Side-chain changes in a minibinder against an ESAT-6-like protein

The surface covered by this binder was a long, mostly helical stretch of an ESAT-6-like protein from Mycobacteriaceae, with a short loop and a mixture of nonpolar, polar and charged side chains. The binder had 87 residues in three helices. All structures and outcomes here were computed, and none was measured in an experiment.

Target sequence: MAVFQNDLALLDSTAKKIDGKYQEFTAMQSQLRDRVAVGTSTWQGQARHAFDEAMARFDQEMGDIQKVLIGIHDTMESNKRRIQEMDESQTF

Starting binder, the first running best: MSERERADREWRRAVREELRSIDVDDLIELFRKLVEAARRAVARARAGGDPEEAARRERVLRQAEEAYRKHIAARRSIDELIRGLER

Predicted complex (target, then binder):
């Protein structure tokens, strides 16, 4: 049980570090999109359309990763709750 | 050179610089560590004869592997954005 608990703690800690990085990246994406909107009001043509498409793809990729990380954290929280409930039910 | 063209050039340079400041390699390394830790956790649950715990940990492993692959794709997207701004 202690070995399993240490594994879950390591996985949870690593996933939280990644999620924190994605919070920073999400803020940077929002700032970049705002800057692109203002600056590209003077930038037009096929290069602008190609950039917009690449930005949209990157935004979707970041969103997909965030969803997977949420799933990982939910699974780890469920495991931690199950272990806690087992401990509480076995101790008087 | 027009004021518009100067502003566009300065804007592209600023965006490229900000994109380059994103530490994509550090994040990829964190995902790699998560996958490795999950693989070890699955192996230990199997060695302990606990198939239900192994299955729970395998779900984490699959999720971590997917996140790793998608982040590699995101790195390629960042490189594409930077190159698009150099032209």
């Amino acid at each position: 049980m202690a070995v399993f608990q240490n594994d879950l703690a390591l996985l949870d800690s690593t996933a939280k570090k990644i999620d924190g990085k994605y919070q920073e990246f999400t803020a940077m994406q929002s700032q970049l999109r705002d800057r692109v909107a203002v600056g590209t009001s003077t930038w037009q043509g096929q290069a602008r359309h190609a950039f917009d498409e690449a930005m949209a793809r990157f935004d979707q990729e970041m969103g997909d990763i965030q969803k997977v990380l949420i799933g990982i954290h939910d699974t780890m929280e469920s495991n931690k709750r199950r272990i806690q409930e087992m401990d509480e039910s076995q101790t008087f | 050179m027009s004021e518009r063209e100067r502003a566009d050039r300065e804007w592209r340079r600023a965006v490229r610089e900000e994109l380059r400041s994103i530490d994509v390699d550090d994040l990829i390394e964190l995902f790699r560590k998560l996958v490795e830790a999950a693989r070890r956790a699955v192996a230990r649950a199997r060695a302990g004869g606990d198939p239900e715990e192994a299955a729970r940990r395998e779900r984490v492993l699959r999720q971590a592997e997917e996140a790793y692959r998608k982040h590699i794709a995101a790195r390629r997207s960042i490189d594409e954005l930077i190159r698009g701004l150099e032209r």

Every change named below was made in the binder.

Trial 1. Judged against the running best, L81K conferred diminished predicted binding. Leu81, on the third helix, had rested against the target's Phe51, Ala54, Met55 and Phe58. With lysine, the binder took a different pose, in which Lys81 paired with target Asp64 and touched Ile65. The nonpolar patch probably could not accommodate a charge.

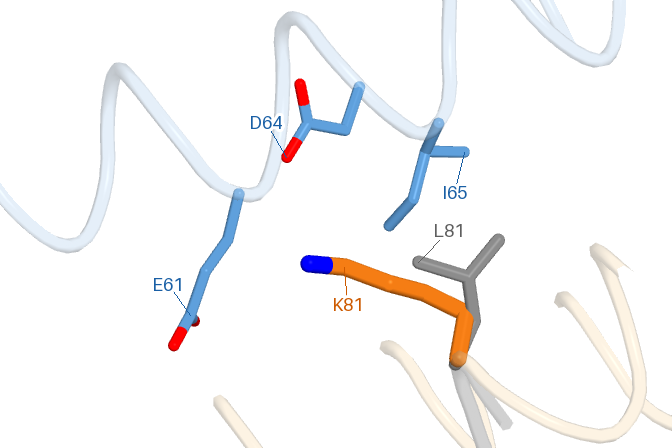
L81K near target Glu61, Asp64 and Ile65, with the old binder laid onto the new pose, the old side chain gray, the new one orange and target residues blue. In every panel, a dashed line is a polar contact in that particular model; a bond that most other predictions lack is treated as absent in the text.

Trial 2. E18D + A73R was expected to leave binding as it was. On the first helix, the shorter Asp18 kept glutamate's contact with target Leu32 and its salt bridge to Arg35. On the third, Ala73 had grazed target Glu61, and Arg73 found no lasting partner. Binder Ser77 lost its hydrogen bond to Glu61. Neither change was kept.

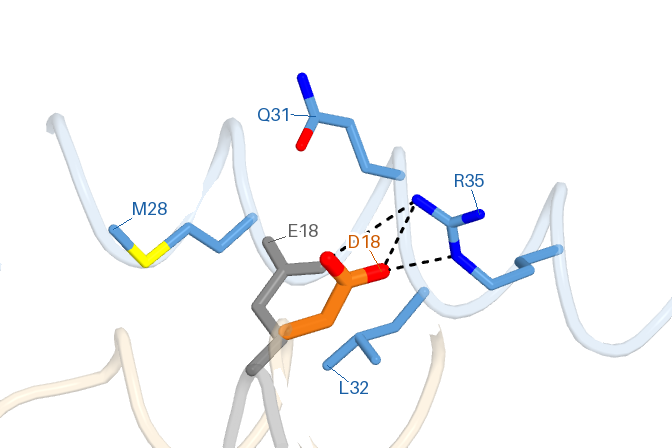
E18D beside target Leu32 and Arg35.

Trial 3. So, the L81E variant versus the running best: the variant bound far more weakly in the prediction. Leucine's contacts with target Phe51, Ala54, Met55 and Phe58 gave way to a complex that could not be modelled reliably. Both charges had now fared poorly here, which suggested that the cost lay in bringing a water-loving group onto a hydrophobic patch.

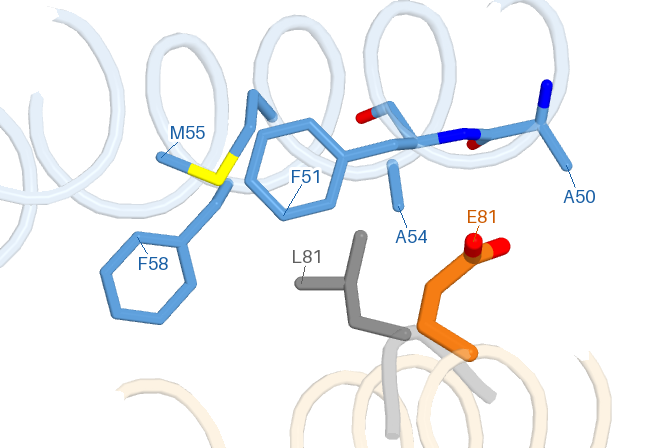
L81E with target Phe51, Ala54, Met55 and Phe58.

Trial 4. Against the running best, L30V conferred diminished modelled binding. Leu30, on the second helix, had leaned on target Ile18, whereas valine only brushed Thr14 and Lys17. Being one carbon shorter, it apparently lacked the reach to cover that isoleucine.

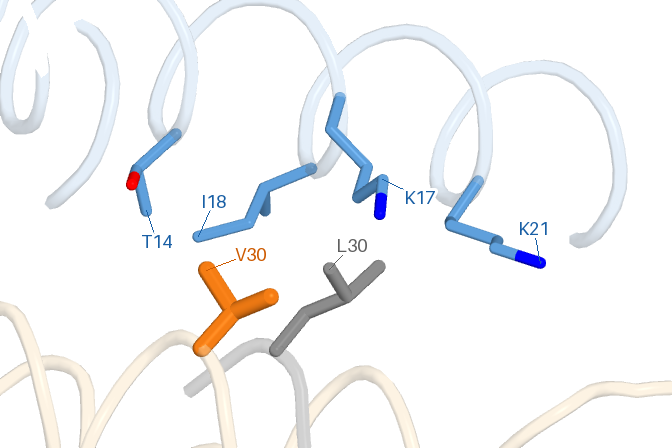
L30V among target Thr14, Lys17, Ile18 and Lys21.

Trial 5. A73R + G84M was expected to improve binding, and it became the running best. Gly84, near the end of the third helix, had offered the target no steady contact. Met84 lay across target Ala50, Phe51 and Ala54, extending the nonpolar area covered by binder Leu81. Arg73 this time formed a salt bridge with target Glu61, while binder Glu53 lost its bridge to Arg82. Methionine was a plausible contributor, since the earlier pair containing A73R had been neutral, but neither change was tried alone.

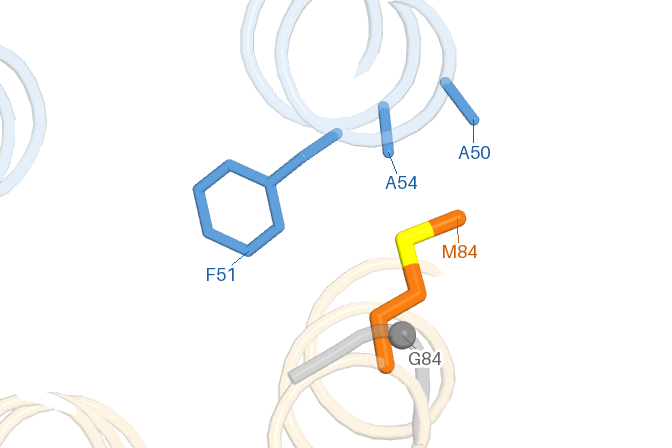
G84M beside target Ala50, Phe51 and Ala54.

Trial 6. The L85M variant versus the new running best: the variant was predicted to bind far more weakly. Both leucine and methionine touched target Trp43 and Phe51 from the end of the third helix. Binder Trp11 lost its packing against target Arg35 and Thr40, and binder Asp26 gained a salt bridge to Lys21. Leucine's branched shape may have suited this corner, though the contacts did not account for so large a drop.

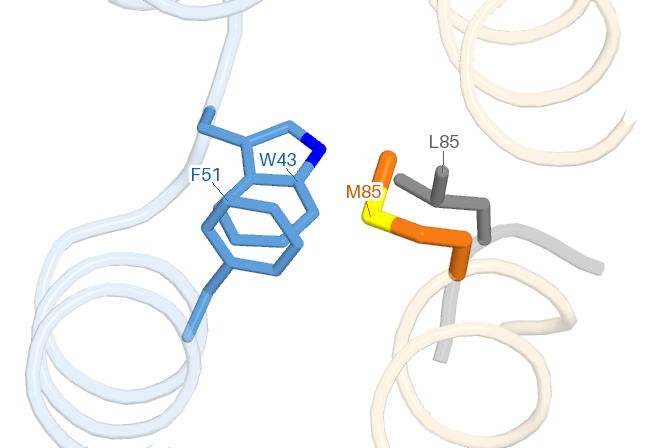
L85M next to target Trp43 and Phe51.

Trial 7. Judged against the running best, L30M + A37S conferred no real change in predicted binding and was not kept. Met30 held on to target Ile18 but gave up leucine's contacts with Thr14 and Lys17. Further along the second helix, Ser37 kept alanine's contact with target Leu10 and lost Leu11. Unlike valine, methionine still reached Ile18, which may explain why it was tolerated.

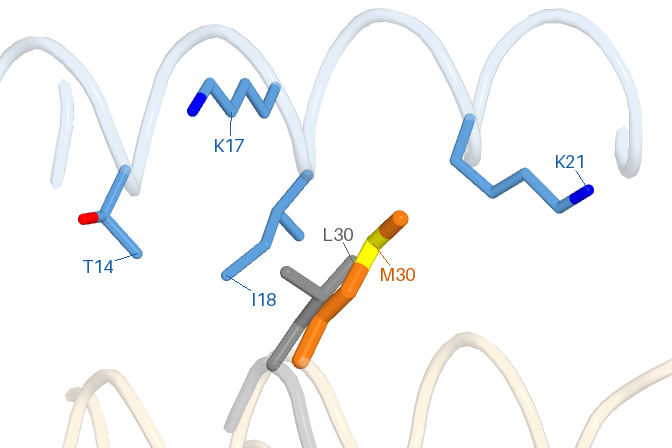
L30M with target Thr14, Lys17 and Ile18.

Trial 8. L85N was expected to weaken binding. Asparagine touched target Trp43 and hydrogen-bonded to it, but lost leucine's contact with Phe51. Nearby, binder Leu81 came off target Phe58, and binder Met84 came off Ala54. The hydrogen bond seemed a poor trade for that packing. Polarity was not the whole story, however, because nonpolar methionine had fared worse still.

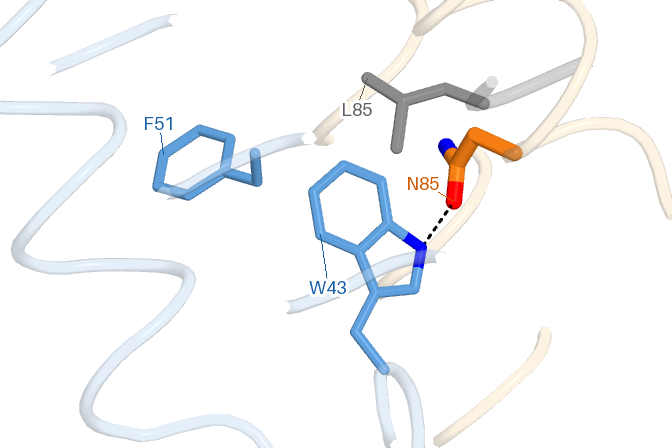
L85N alongside target Trp43 and Phe51.

Trial 9. So, K70R versus the running best: the two bound about the same in the model, and lysine stayed. Arg70, on the third helix, kept lysine's contacts with target Asp64 and Ile65 and added a salt bridge to Asp64. Binder Trp11 and Leu30 lost some packing while other contacts formed. Either long, positive side chain appeared to suit this spot.

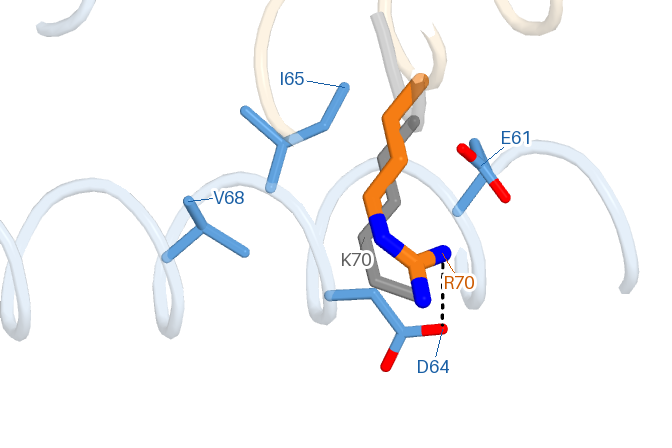
K70R near target Asp64, Ile65 and Val68.

Trial 10. Compared with the running best, V60H conferred improved predicted binding and was carried forward. Valine and histidine both rested against target Thr75 from the third helix, and a polar ring may have been a better neighbour for threonine. Elsewhere, binder Asp26 gained salt bridges to target Lys17 and Lys21, while binder Leu34, Arg44 and Ser77 lost interactions with Leu11, Asp7 and Glu61, respectively. The gain belonged to this single change, but the local contacts did not explain it.

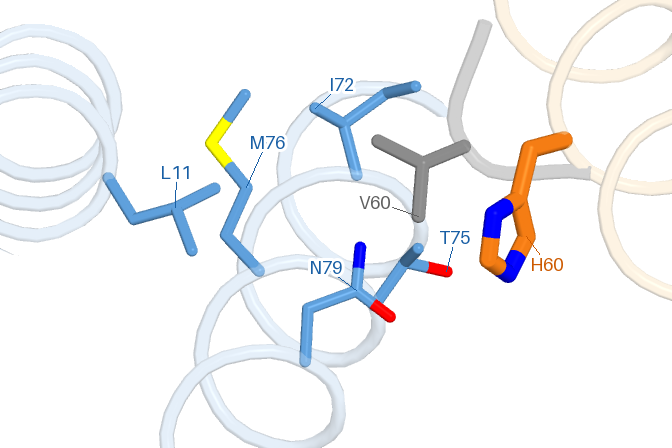
V60H among target Ile72, Thr75, Met76 and Asn79.

Trial 11. E18Q + I22F was expected to weaken binding. Gln18 touched target Leu32 but replaced the salt bridge to Arg35 with a hydrogen bond. In the loop after the first helix, Phe22 kept isoleucine's contacts with target Phe25, Met28 and Phe58 and added Leu32 and Met62. Binder Asp26 lost its hold on target Lys21. Either the missing charge or the bulkier ring could have been responsible.

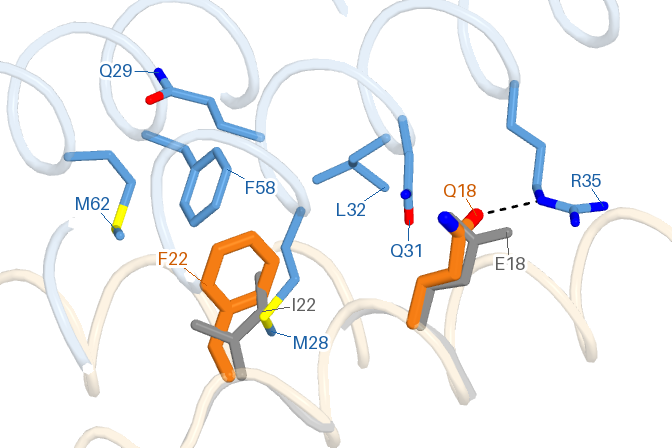
E18Q + I22F with target Met28, Leu32, Arg35, Phe58 and Met62.

Trial 12. The L30E + E53D variant versus the running best: the variant bound more weakly in the prediction. Glu30 left target Thr14 and Ile18 to form a salt bridge with Lys17. On the third helix, the shorter Asp53 lost glutamate's bridge to target Arg82. Uncovering Ile18 fitted the valine result, although the two changes could not be separated.

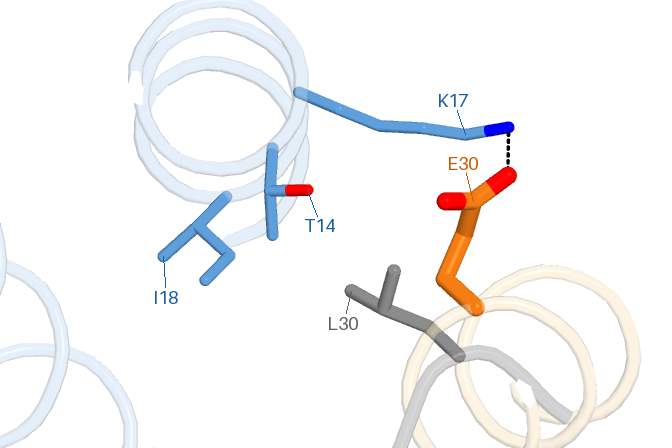
L30E beside target Thr14, Lys17 and Ile18.

Trial 13. Judged against the running best, S77T + L85F conferred greatly diminished predicted binding. Ser77, on the third helix, had touched target Phe58 and Glu61; threonine kept the first and hydrogen-bonded to the second. Phe85 kept leucine's contact with target Phe51 and also met Trp43. These contacts did not explain the loss. Earlier replacements of Leu85 made phenylalanine the likelier cause, without clearing threonine.

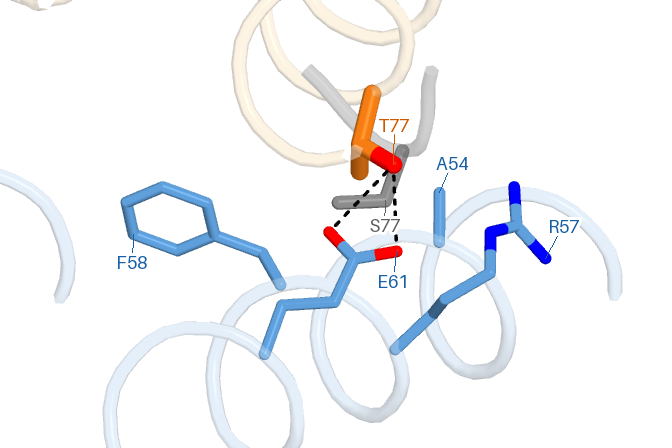
S77T near target Arg57, Phe58 and Glu61.

Trial 14. S77A was expected to leave binding essentially as it was, so serine stayed. Alanine sat against target Phe58 and Glu61 just as serine had, implying that the hydroxyl contributed little. Binder Asp26 lost its salt bridge to target Lys21 with no evident net cost.

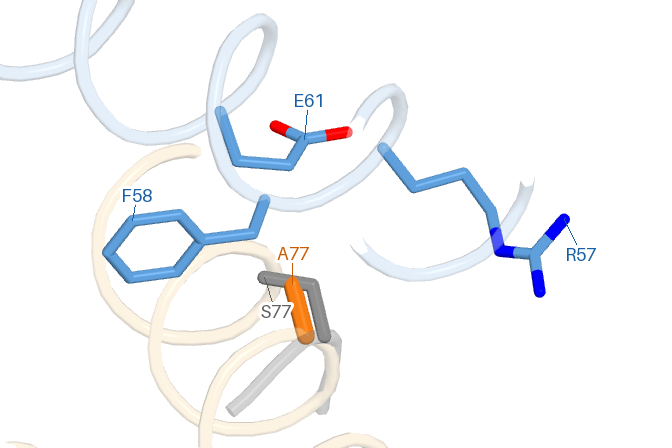
S77A with target Phe58 and Glu61.

Trial 15. So, E18P + L30R versus the running best: the variant was modelled as the weaker binder. Pro18 touched target Gln31, Leu32 and Arg35 but could not keep the salt bridge, although binder Glu17 picked one up with Arg35. Arg30 left target Thr14 and Ile18 and lay against the like-charged Lys17. Repulsion, lost packing and proline's tendency to disrupt helices were all plausible causes.

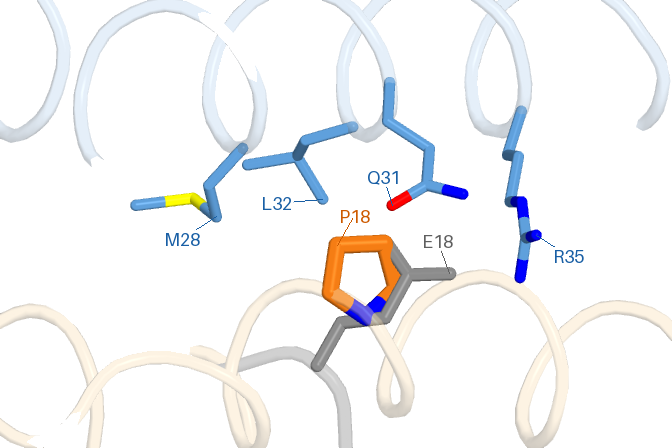
E18P next to target Gln31, Leu32 and Arg35.

Trial 16. Against the running best, D26W + A74V conferred no appreciable change in predicted binding and was not kept. Early in the second helix, Trp26 traded aspartate's salt bridges for packing along target Lys17 and Lys21. On the third, Val74 added target Glu61 and Met62 to alanine's contact with Ile65. Binder Phe31 shifted from target Leu69 and Ile72 to Val68, and binder Leu34 lost Met76, so gains and losses may have cancelled.

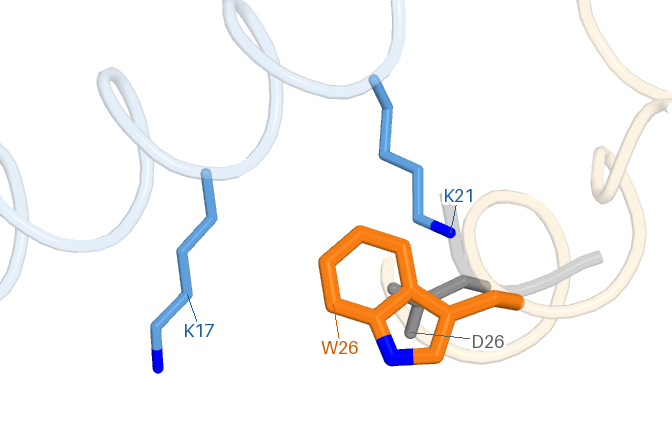
D26W beside target Lys17 and Lys21.

The best design overall came from trial 10 and carried V60H + A73R + G84M. Its predicted binding was far better than that of the start, and its interface was modelled with confidence.

Final binder: MSERERADREWRRAVREELRSIDVDDLIELFRKLVEAARRAVARARAGGDPEEAARRERHLRQAEEAYRKHIRARRSIDELIRMLER

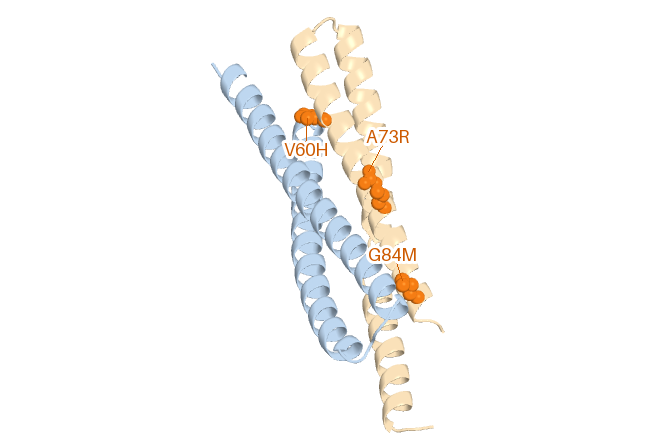
The whole final complex, with the target pale blue, the binder pale orange and the side chains that differ from the start as orange spheres.

For this target, the predictions favored nonpolar cover over Ala50, Phe51, Ala54, Met55 and Phe58, supplied by binder Leu81, Met84 and Leu85. Target Ile18 appeared to need a long nonpolar side chain at binder position 30, either leucine or methionine. Binder Trp11, against target Arg35 through Trp43, and binder Leu27, Phe31 and Leu34, against Phe25, Leu69, Ile72 and Met76, also carried the modelled interface but were never varied.

Among the polar positions in the binder, the predictions favored His60 beside target Thr75 and were consistent with an acid at 18 facing Arg35, lysine or arginine at 70 facing Asp64, and Arg73 near Glu61. Serine and alanine both served at 77. They argued against a charge at 81, a short or charged residue at 30, and every replacement tried for Leu85. New salt bridges or hydrogen bonds did not improve predicted binding when they came at the expense of nonpolar packing.